# Shaping a nanobody against an isochorismatase-like domain-containing protein

The target is an isochorismatase-like domain-containing protein.

Target sequence: MLLDVANSTLVIVDVQEKLAPVIHQRDQLIARMRWLGEIAHELDVCTLVTEQYPKGLGISVDDLSAVIENARVVEKLHFSAWQEPMFKDVITQQGKKQVVLMGMEAHVCILQTAHDLKQAGYHVFVVEDAVGSRRESDKQTALARLRQLDIHIVSSEMVAYEWLHQSGTDTFRHITKNWIRG

Starting nanobody: QLQLQESGPGLVKPSETLSLTCTVSGGSISTKGYYWGWIRQPPGKGLEWIGHIFAGGHTYYNPSLENRVTISVDTSKNQFSLKLSSVTAADTAVYYCARASNRASSPNDFDYRGQGTLVTVSS

A model of the two together, with the target as the first chain:
């Protein structure tokens, strides 16, 4: 299925001060997360942010502050965000069926959150150029397993174009000028 | 200094809509990193969180009330509002508007709160 901008929620998982520094290709991944998060805001897609035990792991990285300041931030102790009551309540209330996941780690919190959301009846999309793990092999194993679970593996640009769905609109020109061509 | 002031009718009939406004002064409702919310305290009971809204219009409501609650923001007036439909006597409470960090650890974790306004649901 293709993404529908009116039926999507963006979720950024655990991009935190003490986790992010050890992630393979950290800077490129955070740049794509920021890029897609800014597009989501421009297109009125609700963004949720999770933080795993921030007393120990710190808060979300400053590089994402512009995206996070308009988002709901949910602390969690479960690796699956779905197992946290506040996250479950907030995402359920959006009334959307499609969930777009980015963040870290691909083989831990992303995998377990995507699995639980799929089992709860959501259509789940994992953004492969915006998820990361400490080791690239763990990310690739996670992505392979997610494909076997019928979870959609997408690129950030696929998400943006599916949300836009047609050219020739003022919205299309605005997004392509400021994020795609610039 | 940031201040929050509730306003609206103190008496509402059963089955009607309770409507309250919160006026923010000493700061902007558009300040990023915060959400704006409503809580209530029924007579003799604890605080109950109703819901909140980000300045961008996205909302999160208490699941027990979500079918009856609408929270909206008017940035031009520096105000946000609560509508609670189909009220009963159980909705009689002191209603507070509030601000919280978007990183608050619970729905009741506010850094600023109004003085509250009593709303009575009665025939």
């Amino acid at each position: 299925m293709l993404l529908d901008v009116a039926n999507s929620t963006l979720v950024i998982v655990d991009v935190q001060e003490k986790l992010a520094p050890v992630i393979h290709q950290r800077d490129q991944l955070i740049a794509r997360m920021r890029w897609l998060g800014e597009i989501a805001h421009e297109l009125d897609v609700c963004t949720l942010v999770t933080e795993q035990y921030p007393k120990g792991l710190g808060i979300s990285v400053d590089d994402l502050s512009a995206v996070i300041e308009n988002a709901r931030v949910v602390e969690k102790l479960h690796f699956s965000a779905w197992q946290e009551p506040m996250f479950k309540d907030v995402i359920t209330q959006q009334g959307k069926k499609q969930v777009v996941l980015m963040g870290m780690e691909a083989h831990v919190c992303i995998l377990q959150t995507a699995h639980d959301l799929k089992q709860a009846g959501y259509h789940v999309f994992v953004v492969e150029d915006a998820v990361g793990s400490r080791r690239e092999s763990d990310k690739q194993t996670a992505l392979a397993r997610l494909r076997q679970l019928d979870i959609h593996i997408v690129s950030s640009e696929m998400v943006a174009y599916e949300w836009l769905h047609q050219s020739g609109t003022d919205t299309f020109r605005h997004i392509t000028k400021n994020w795609i061509r610039g | 200094q940031l201040q929050l002031q509730e306003s609206g009718p103190g008496l509402v009939k059963p089955s009607e809509t309770l409507s309250l406004t919160c006026t923010v002064s000493g700061g902007s409702i558009s300040t990023k990193g915060y959400y704006w919310g409503w809580i209530r305290q029924p007579p003799g009971k604890g605080l109950e969180w109703i819901g909140h809204i980000f300045a961008g219009g996205h909302t999160y409501y208490n699941p027990s009330l979500e079918n009856r609650v609408t929270i909206s923001v008017d940035t031009s007036k520096n105000q946000f509002s609560l509508k609670l439909s189909s009220v009963t006597a159980a909705d009689t409470a002191v209603y507070y508007c509030a601000r919280a960090s978007n990183r608050a650890s619970s729905p009741n974790d506010f850094d600023y709160r109004g003085q509250g306004t009593l709303v009575t649901v009665s025939s």

Every structure and verdict here comes from computation, and no affinity has been measured.

## Y35L+F54M

The binder's Tyr35, in CDR1, hydrogen-bonds to target Arg72, while its Phe54, in CDR2, rests against target Ala71 and Arg72. What happens when leucine and methionine replace these rings?

The modelled interface improves, and this becomes the working design. Leu35 still touches Arg72, and Met54 lies against target Asn70 and Ala71. Slimmer side chains may fit better here, though neither mutation can be credited alone.

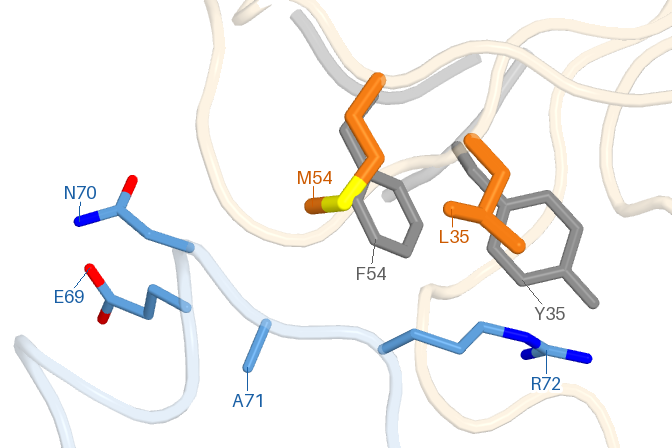
Y35L+F54M beside target Asn70, Ala71 and Arg72, with old side chains gray, new ones orange and target residues blue. In every panel, a dashed line is a polar contact in that particular model; a bond that most other predictions lack is treated as absent in the text.

## N102D+R103Q

In CDR3, Asn102 hydrogen-bonds to the target backbone at Ile68 and Ala71. Its neighbor Arg103 forms a salt bridge with target Glu51 and touches target Ile59 and Val73. How do aspartate and glutamine compare?

They are predicted to be very harmful. No reliable binding pose emerges, plausibly because aspartate cannot donate asparagine's hydrogen bonds and glutamine lacks arginine's charge.

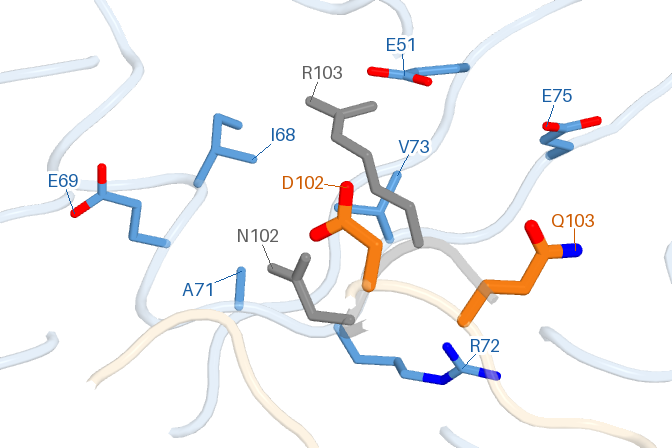
N102D+R103Q laid onto the earlier design's pose, near target Glu51, Ile68 and Ala71.

## Y61L+R103K

Binder Tyr61 bonds through its backbone to target Gln93. What if it becomes leucine while Arg103, the partner of target Glu51, becomes lysine?

Computed binding goes down sharply. Leu61 keeps the backbone bond, but Lys103 touches only target Val73. Positive charge may be insufficient without arginine's reach and broad tip, although the lost tyrosine could also matter.

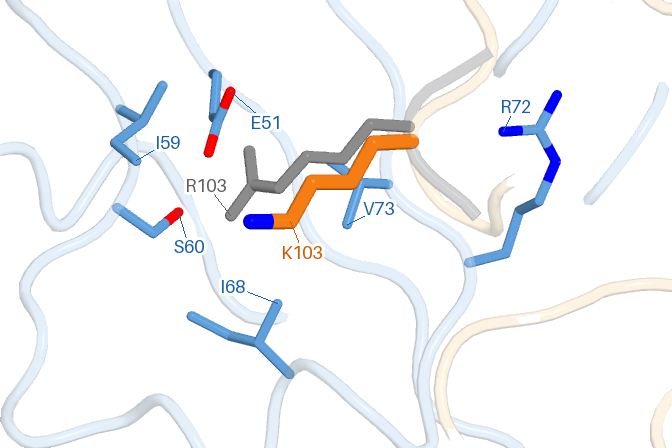
R103K with target Glu51, Ile59 and Val73.

## Y60N+S105G

Tyr60 in CDR2 leans on Val90 in a target helix, and Ser105 in CDR3 grazes target Met86. What do asparagine and glycine do in their places?

The pair is computed to be unfavorable. Gly105 stays peripheral, and Asn60 trades the Val90 contact for a hydrogen bond to target Gln94, perhaps a poor return for an aromatic surface.

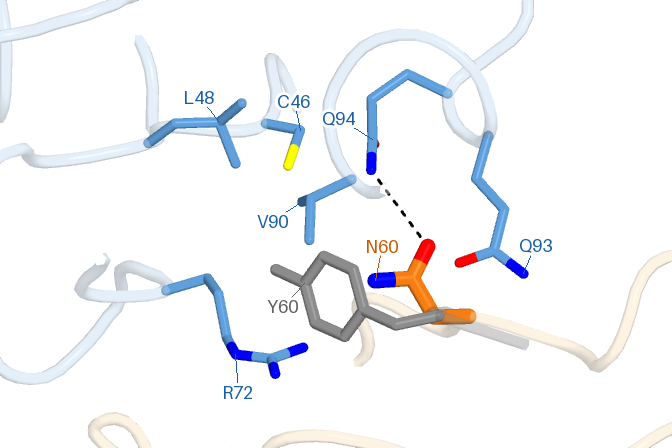
Y60N with target Val90, Gln93 and Gln94.

## M54D+Y60Q

Binder Met54 covers target Asn70 and Ala71, and binder Tyr60 meets target Val90. Can aspartate and glutamine take over?

They are predicted to destabilize the complex greatly. Asp54 only brushes Asn70, and Gln60 finds no lasting partner. Both sites probably benefit from nonpolar surface that these residues lack.

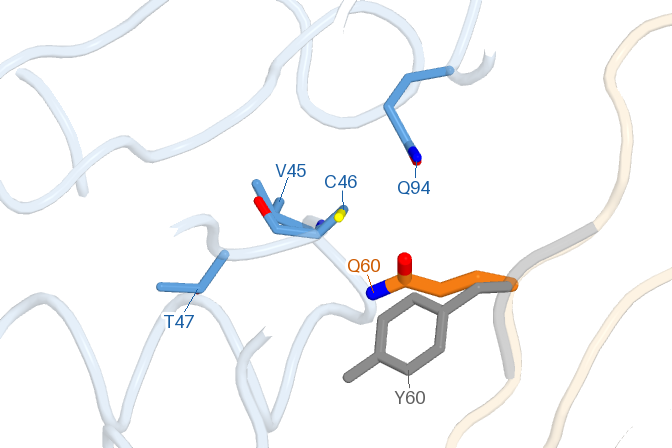
Y60Q near target Cys46 and Gln94, with the old binder laid onto the new pose.

## L35A+H58V

Binder Leu35 touches target Arg72, and His58 in CDR2 sits against Asp44 and Cys46 in a target loop. What comes of shrinking them to alanine and valine?

The change is predicted to be harmless but no gain, so the working design stands. Binder Ala35 and Met54 lose their contacts, while Val58 meets target Cys46, Leu48 and Arg72, and binder Thr59 and Tyr60 gain contacts. Gains and losses seem to cancel.

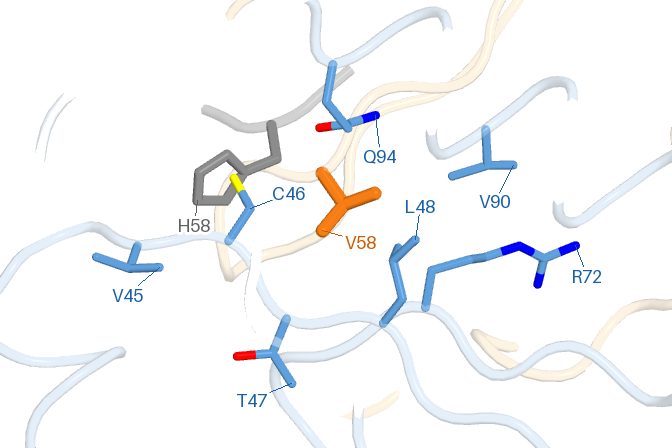
H58V with target Cys46, Leu48 and Arg72.

## G56K+S105T

Gly56 in CDR2 hardly reaches target Asp44, and binder Ser105 only skims target Met86. What follows from lysine and threonine there?

Computed binding goes up, and both mutations join the working design. Lys56 forms a salt bridge with Asp44 and lies along target His41. Thr105 meets target Glu75, and binder Thr59's backbone bonds to target Gln94. Charge pairing is a likely contributor, though this trial does not isolate it.

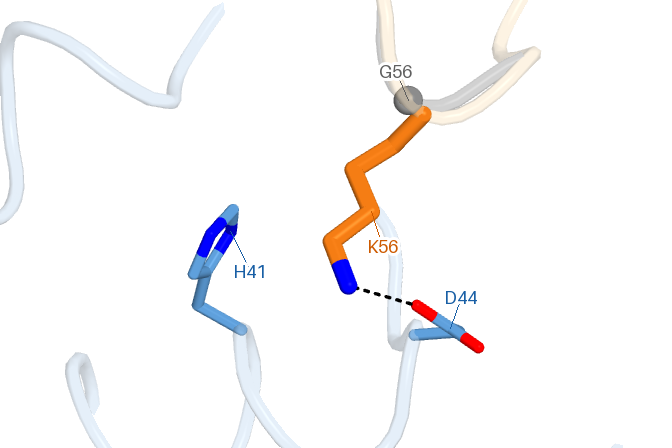
G56K with target His41 and Asp44.

## N102W+R103Q

Binder Asn102 holds the target backbone at Ile68 and Ala71, and binder Arg103 pairs with target Glu51. How does this site receive tryptophan and glutamine?

The modelled interface deteriorates severely, leaving no dependable pose. The bulky ring probably cannot fit where the small amide did, and glutamine cannot form the salt bridge.

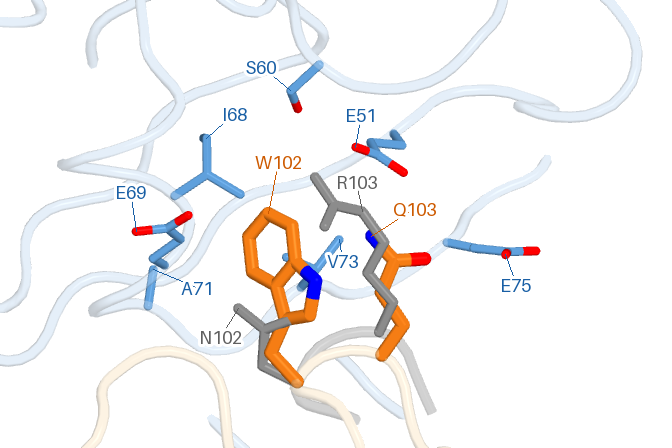
N102W+R103Q laid onto the earlier design's pose, near target Glu51, Ile68 and Val73.

## T59L+Y60W

Binder Thr59 bonds through its backbone to target Gln94, and binder Tyr60 now touches target Asp89, Val90 and Gln93. What about leucine and tryptophan?

This pair is predicted to be helpful and enters the working design. Leu59 keeps the backbone bond. Trp60 spans target Cys46, Arg72, Val90, Gln93 and Gln94, and hydrogen-bonds to Val90's backbone. Its larger ring and NH donor plausibly outweigh contacts lost by binder Pro63 and Glu66, though Leu59 may contribute.

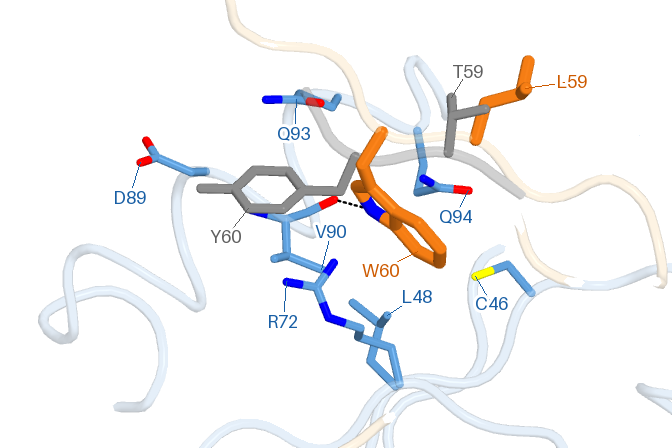
T59L+Y60W with target Cys46, Arg72, Val90 and Gln94.

## N102I+R103K

Can isoleucine replace binder Asn102 against the backbone of target Ile68 and Ala71, with lysine replacing binder Arg103 opposite target Glu51?

The combination is computed to be highly unfavorable, and the binder cannot be placed with confidence. Isoleucine's side chain offers no hydrogen bonds, and lysine may again miss Glu51.

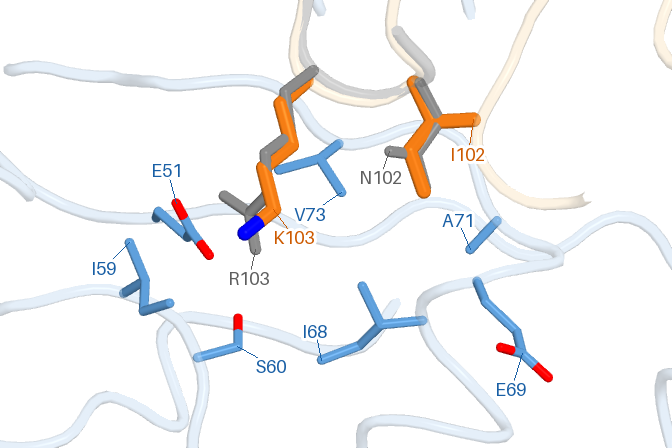
N102I+R103K with target Glu51, Ile68 and Ala71.

## T31S+W60N

Thr31 in CDR1 has no steady partner, whereas binder Trp60 stretches from target Cys46 to Val90. Where do serine and asparagine leave the complex?

They are predicted to destabilize it. Ser31 stays out of contact, and Asn60 makes only a hydrogen bond to target Asp89. Losing the ring is the likelier cause, despite new contacts with target Arg72 elsewhere.

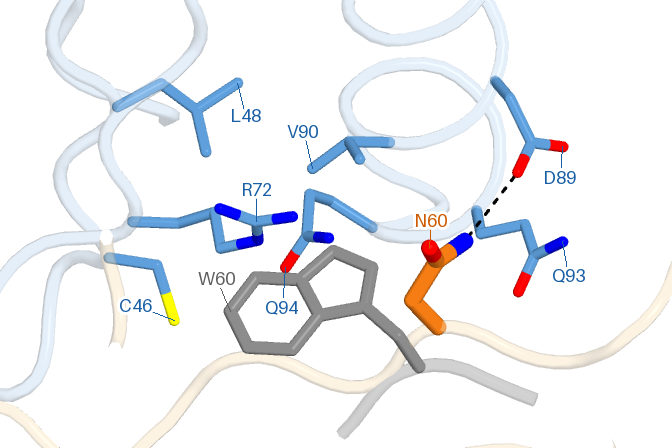
W60N with target Cys46, Asp89 and Val90.

## G33R+N102M

Gly33 in CDR1 pairs backbone to backbone with target Glu69, and binder Asn102 bonds to target Ile68, Ala71 and Val73. What do arginine and methionine bring?

A large drop in computed binding follows. The bonds between backbones survive and both new side chains touch the target, but asparagine's side-chain bonds vanish, and binder Leu59 and Trp60 lose contacts. Added packing apparently cannot make up the difference.

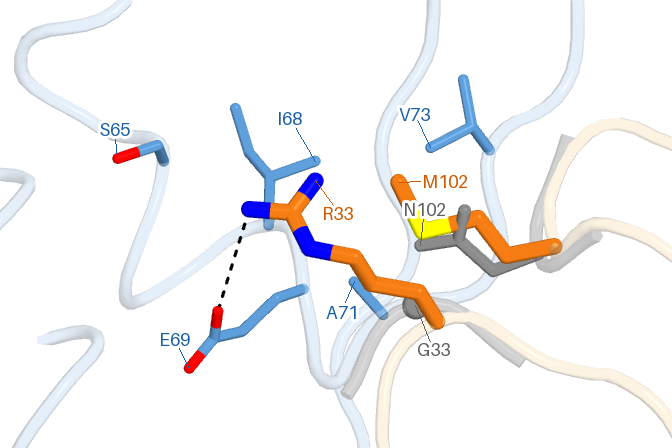
G33R+N102M with target Ile68, Glu69 and Val73.

## L35D+L59E

Binder Leu35 lies against target Arg72, and binder Leu59's backbone bonds to target Gln94. What if both turn acidic?

The modelled interface deteriorates. Asp35 does form a salt bridge with Arg72, but Glu59 loses the backbone bond, and binder Trp60 loses part of its hold. The new charge pair may not repay that disturbance and the cost of stripping water from the acids.

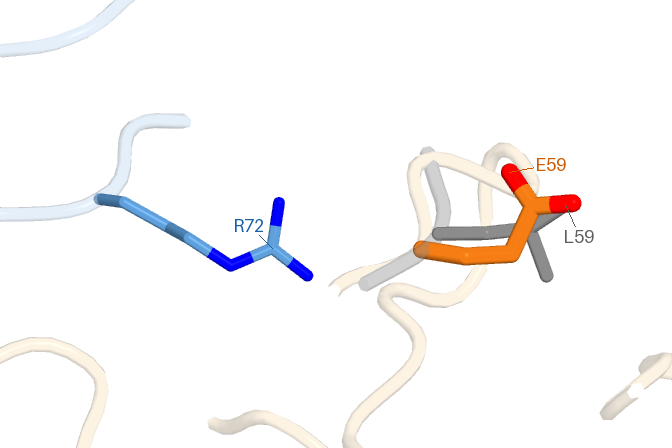
L59E with target Arg72.

## G33S+M54E

Binder Gly33 bonds to the backbone of target Glu69, and binder Met54 rests on target Asn70 and Ala71. How do serine and glutamate fare?

Together they are predicted to be harmful. Ser33 preserves the bond, but Glu54 shifts to target Arg72, which binder Trp60 no longer touches. As with aspartate earlier, an acid seems ill suited to methionine's patch.

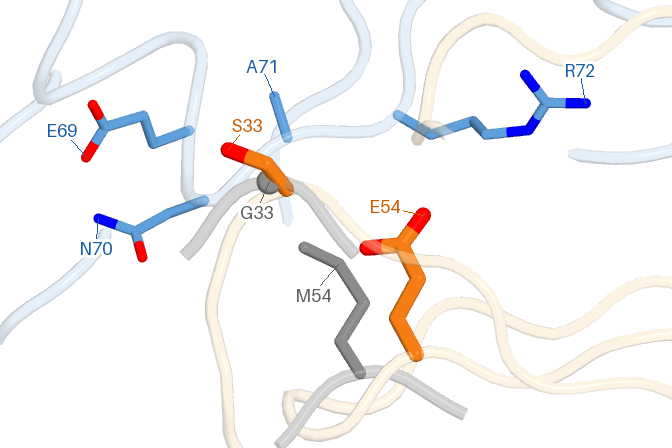
G33S+M54E with target Glu69, Asn70, Ala71 and Arg72.

## H58L+Y61Q

Binder His58 touches target Cys46, and binder Tyr61's backbone bonds to target Gln93. Which way do leucine and glutamine move things?

Computed binding goes down. Gln61 keeps the bond and Leu58 adds target Leu48, Arg72 and Gln94, yet binder Trp60 loses target Cys46, Gln93 and its bond to Val90. Leucine may compete with tryptophan for the same space.

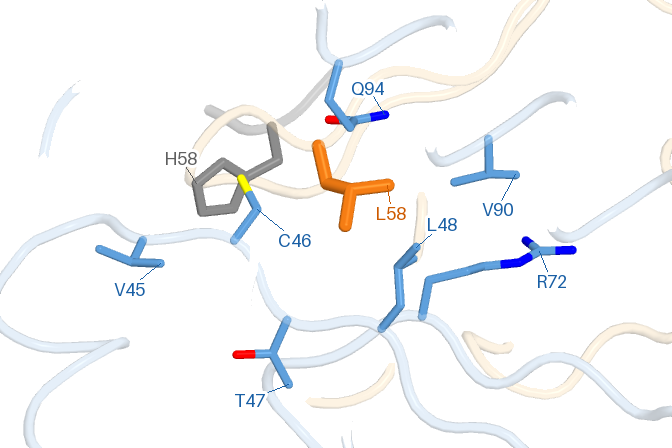
H58L with target Cys46, Leu48, Arg72 and Gln94.

## K32N+W60L

Lys32 in CDR1 lies along target Glu69 and Asn70, while binder Trp60 links target Cys46 and Arg72 with the Val90 helix. What results from asparagine and leucine?

This trial is computed to be unfavorable. Asn32 scarcely reaches its partners, and Leu60 retains only target Val90 and Gln93. Hydrophobicity alone may not replace the broad ring, though shortening Lys32 could share the blame.

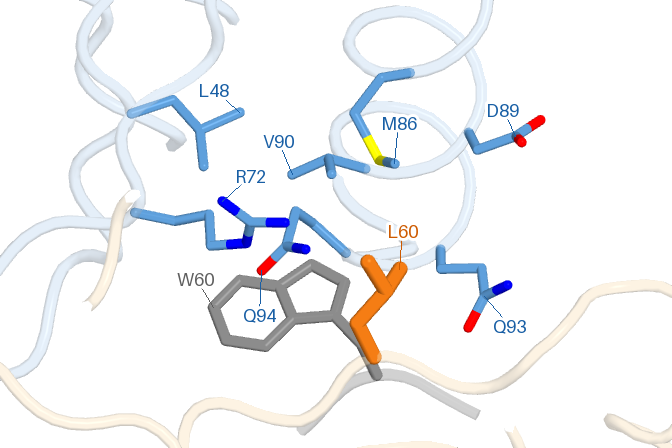
W60L with target Arg72, Val90 and Gln93.

## S106R+P107Y

Ser106 and Pro107 in CDR3 make no lasting contact with the target. What changes with the larger arginine and tyrosine?

Computed binding stays about level, and neither is kept. Tyr107 settles against target Met86 and Arg106 grazes it, suggesting that contact at this edge adds little.

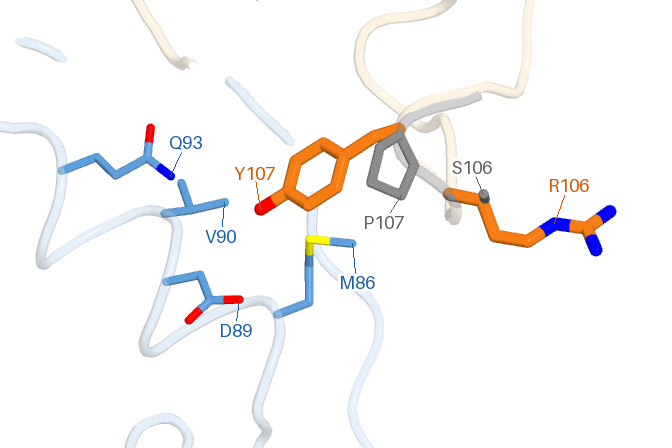
S106R+P107Y with target Met86 and Asp89.

## H52G+N102S

His52 in CDR2 has no stable target partner, while binder Asn102's side chain bonds to the backbone of target Ile68 and Ala71. What if they become glycine and serine?

The mutations are predicted to destabilize the complex strongly. Ser102 bonds to Ala71 but misses Ile68, and binder Trp60 loses contacts. Serine may be too short, and Gly52, still clear of the target, may leave CDR2 less supported.

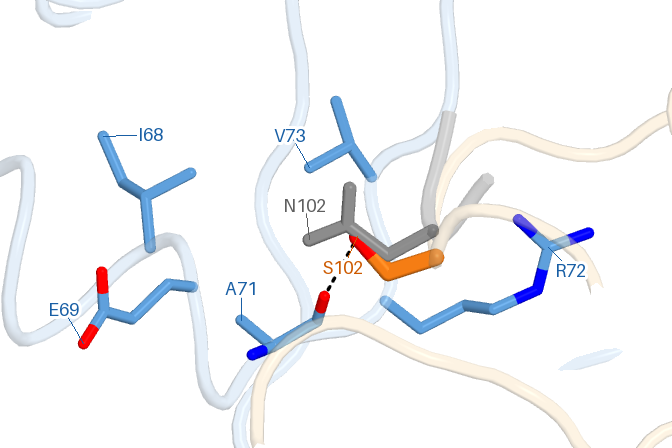
N102S with target Ile68, Ala71 and Val73.

## Y35L+F54M+G56K+T59L+Y60W+S105T

These mutations make up the best design overall. Its computed binding is far above the starting nanobody's, and its interface is predicted with confidence.

Final sequence: QLQLQESGPGLVKPSETLSLTCTVSGGSISTKGYLWGWIRQPPGKGLEWIGHIMAKGHLWYNPSLENRVTISVDTSKNQFSLKLSSVTAADTAVYYCARASNRATSPNDFDYRGQGTLVTVSS

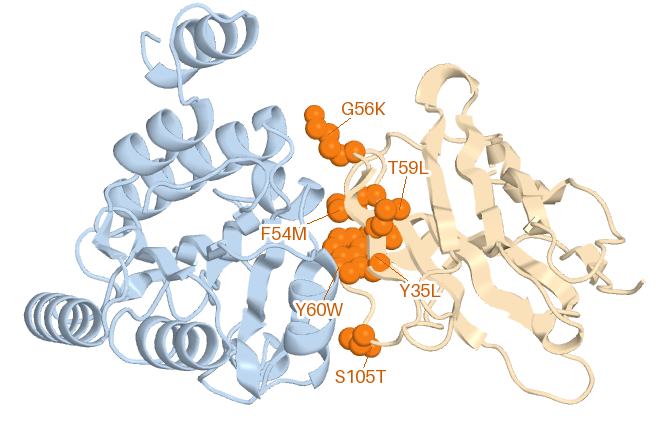
The whole final complex, with the target pale blue, the binder pale orange and side chains that differ from the start as orange spheres.

So what does this target want from a binder? Since mutations came in pairs, each position's role is an inference. The predictions most strongly favor keeping binder Asn102, a small amide that bonds to the target backbone, and Arg103, which reaches target Glu51. Every trial altering either is predicted to be very harmful.

In CDR2, they favor a large aromatic at position 60, with tryptophan bridging target Cys46, Arg72 and the Val90 helix. The best model supports it with leucines at binder positions 35 and 59, a flexible nonpolar methionine at 54, and a lysine at 56 facing target Asp44.

The predictions argue against smaller side chains at binder position 60, acids at 54 or at 35 and 59 together, and new contacts that come at Trp60's expense.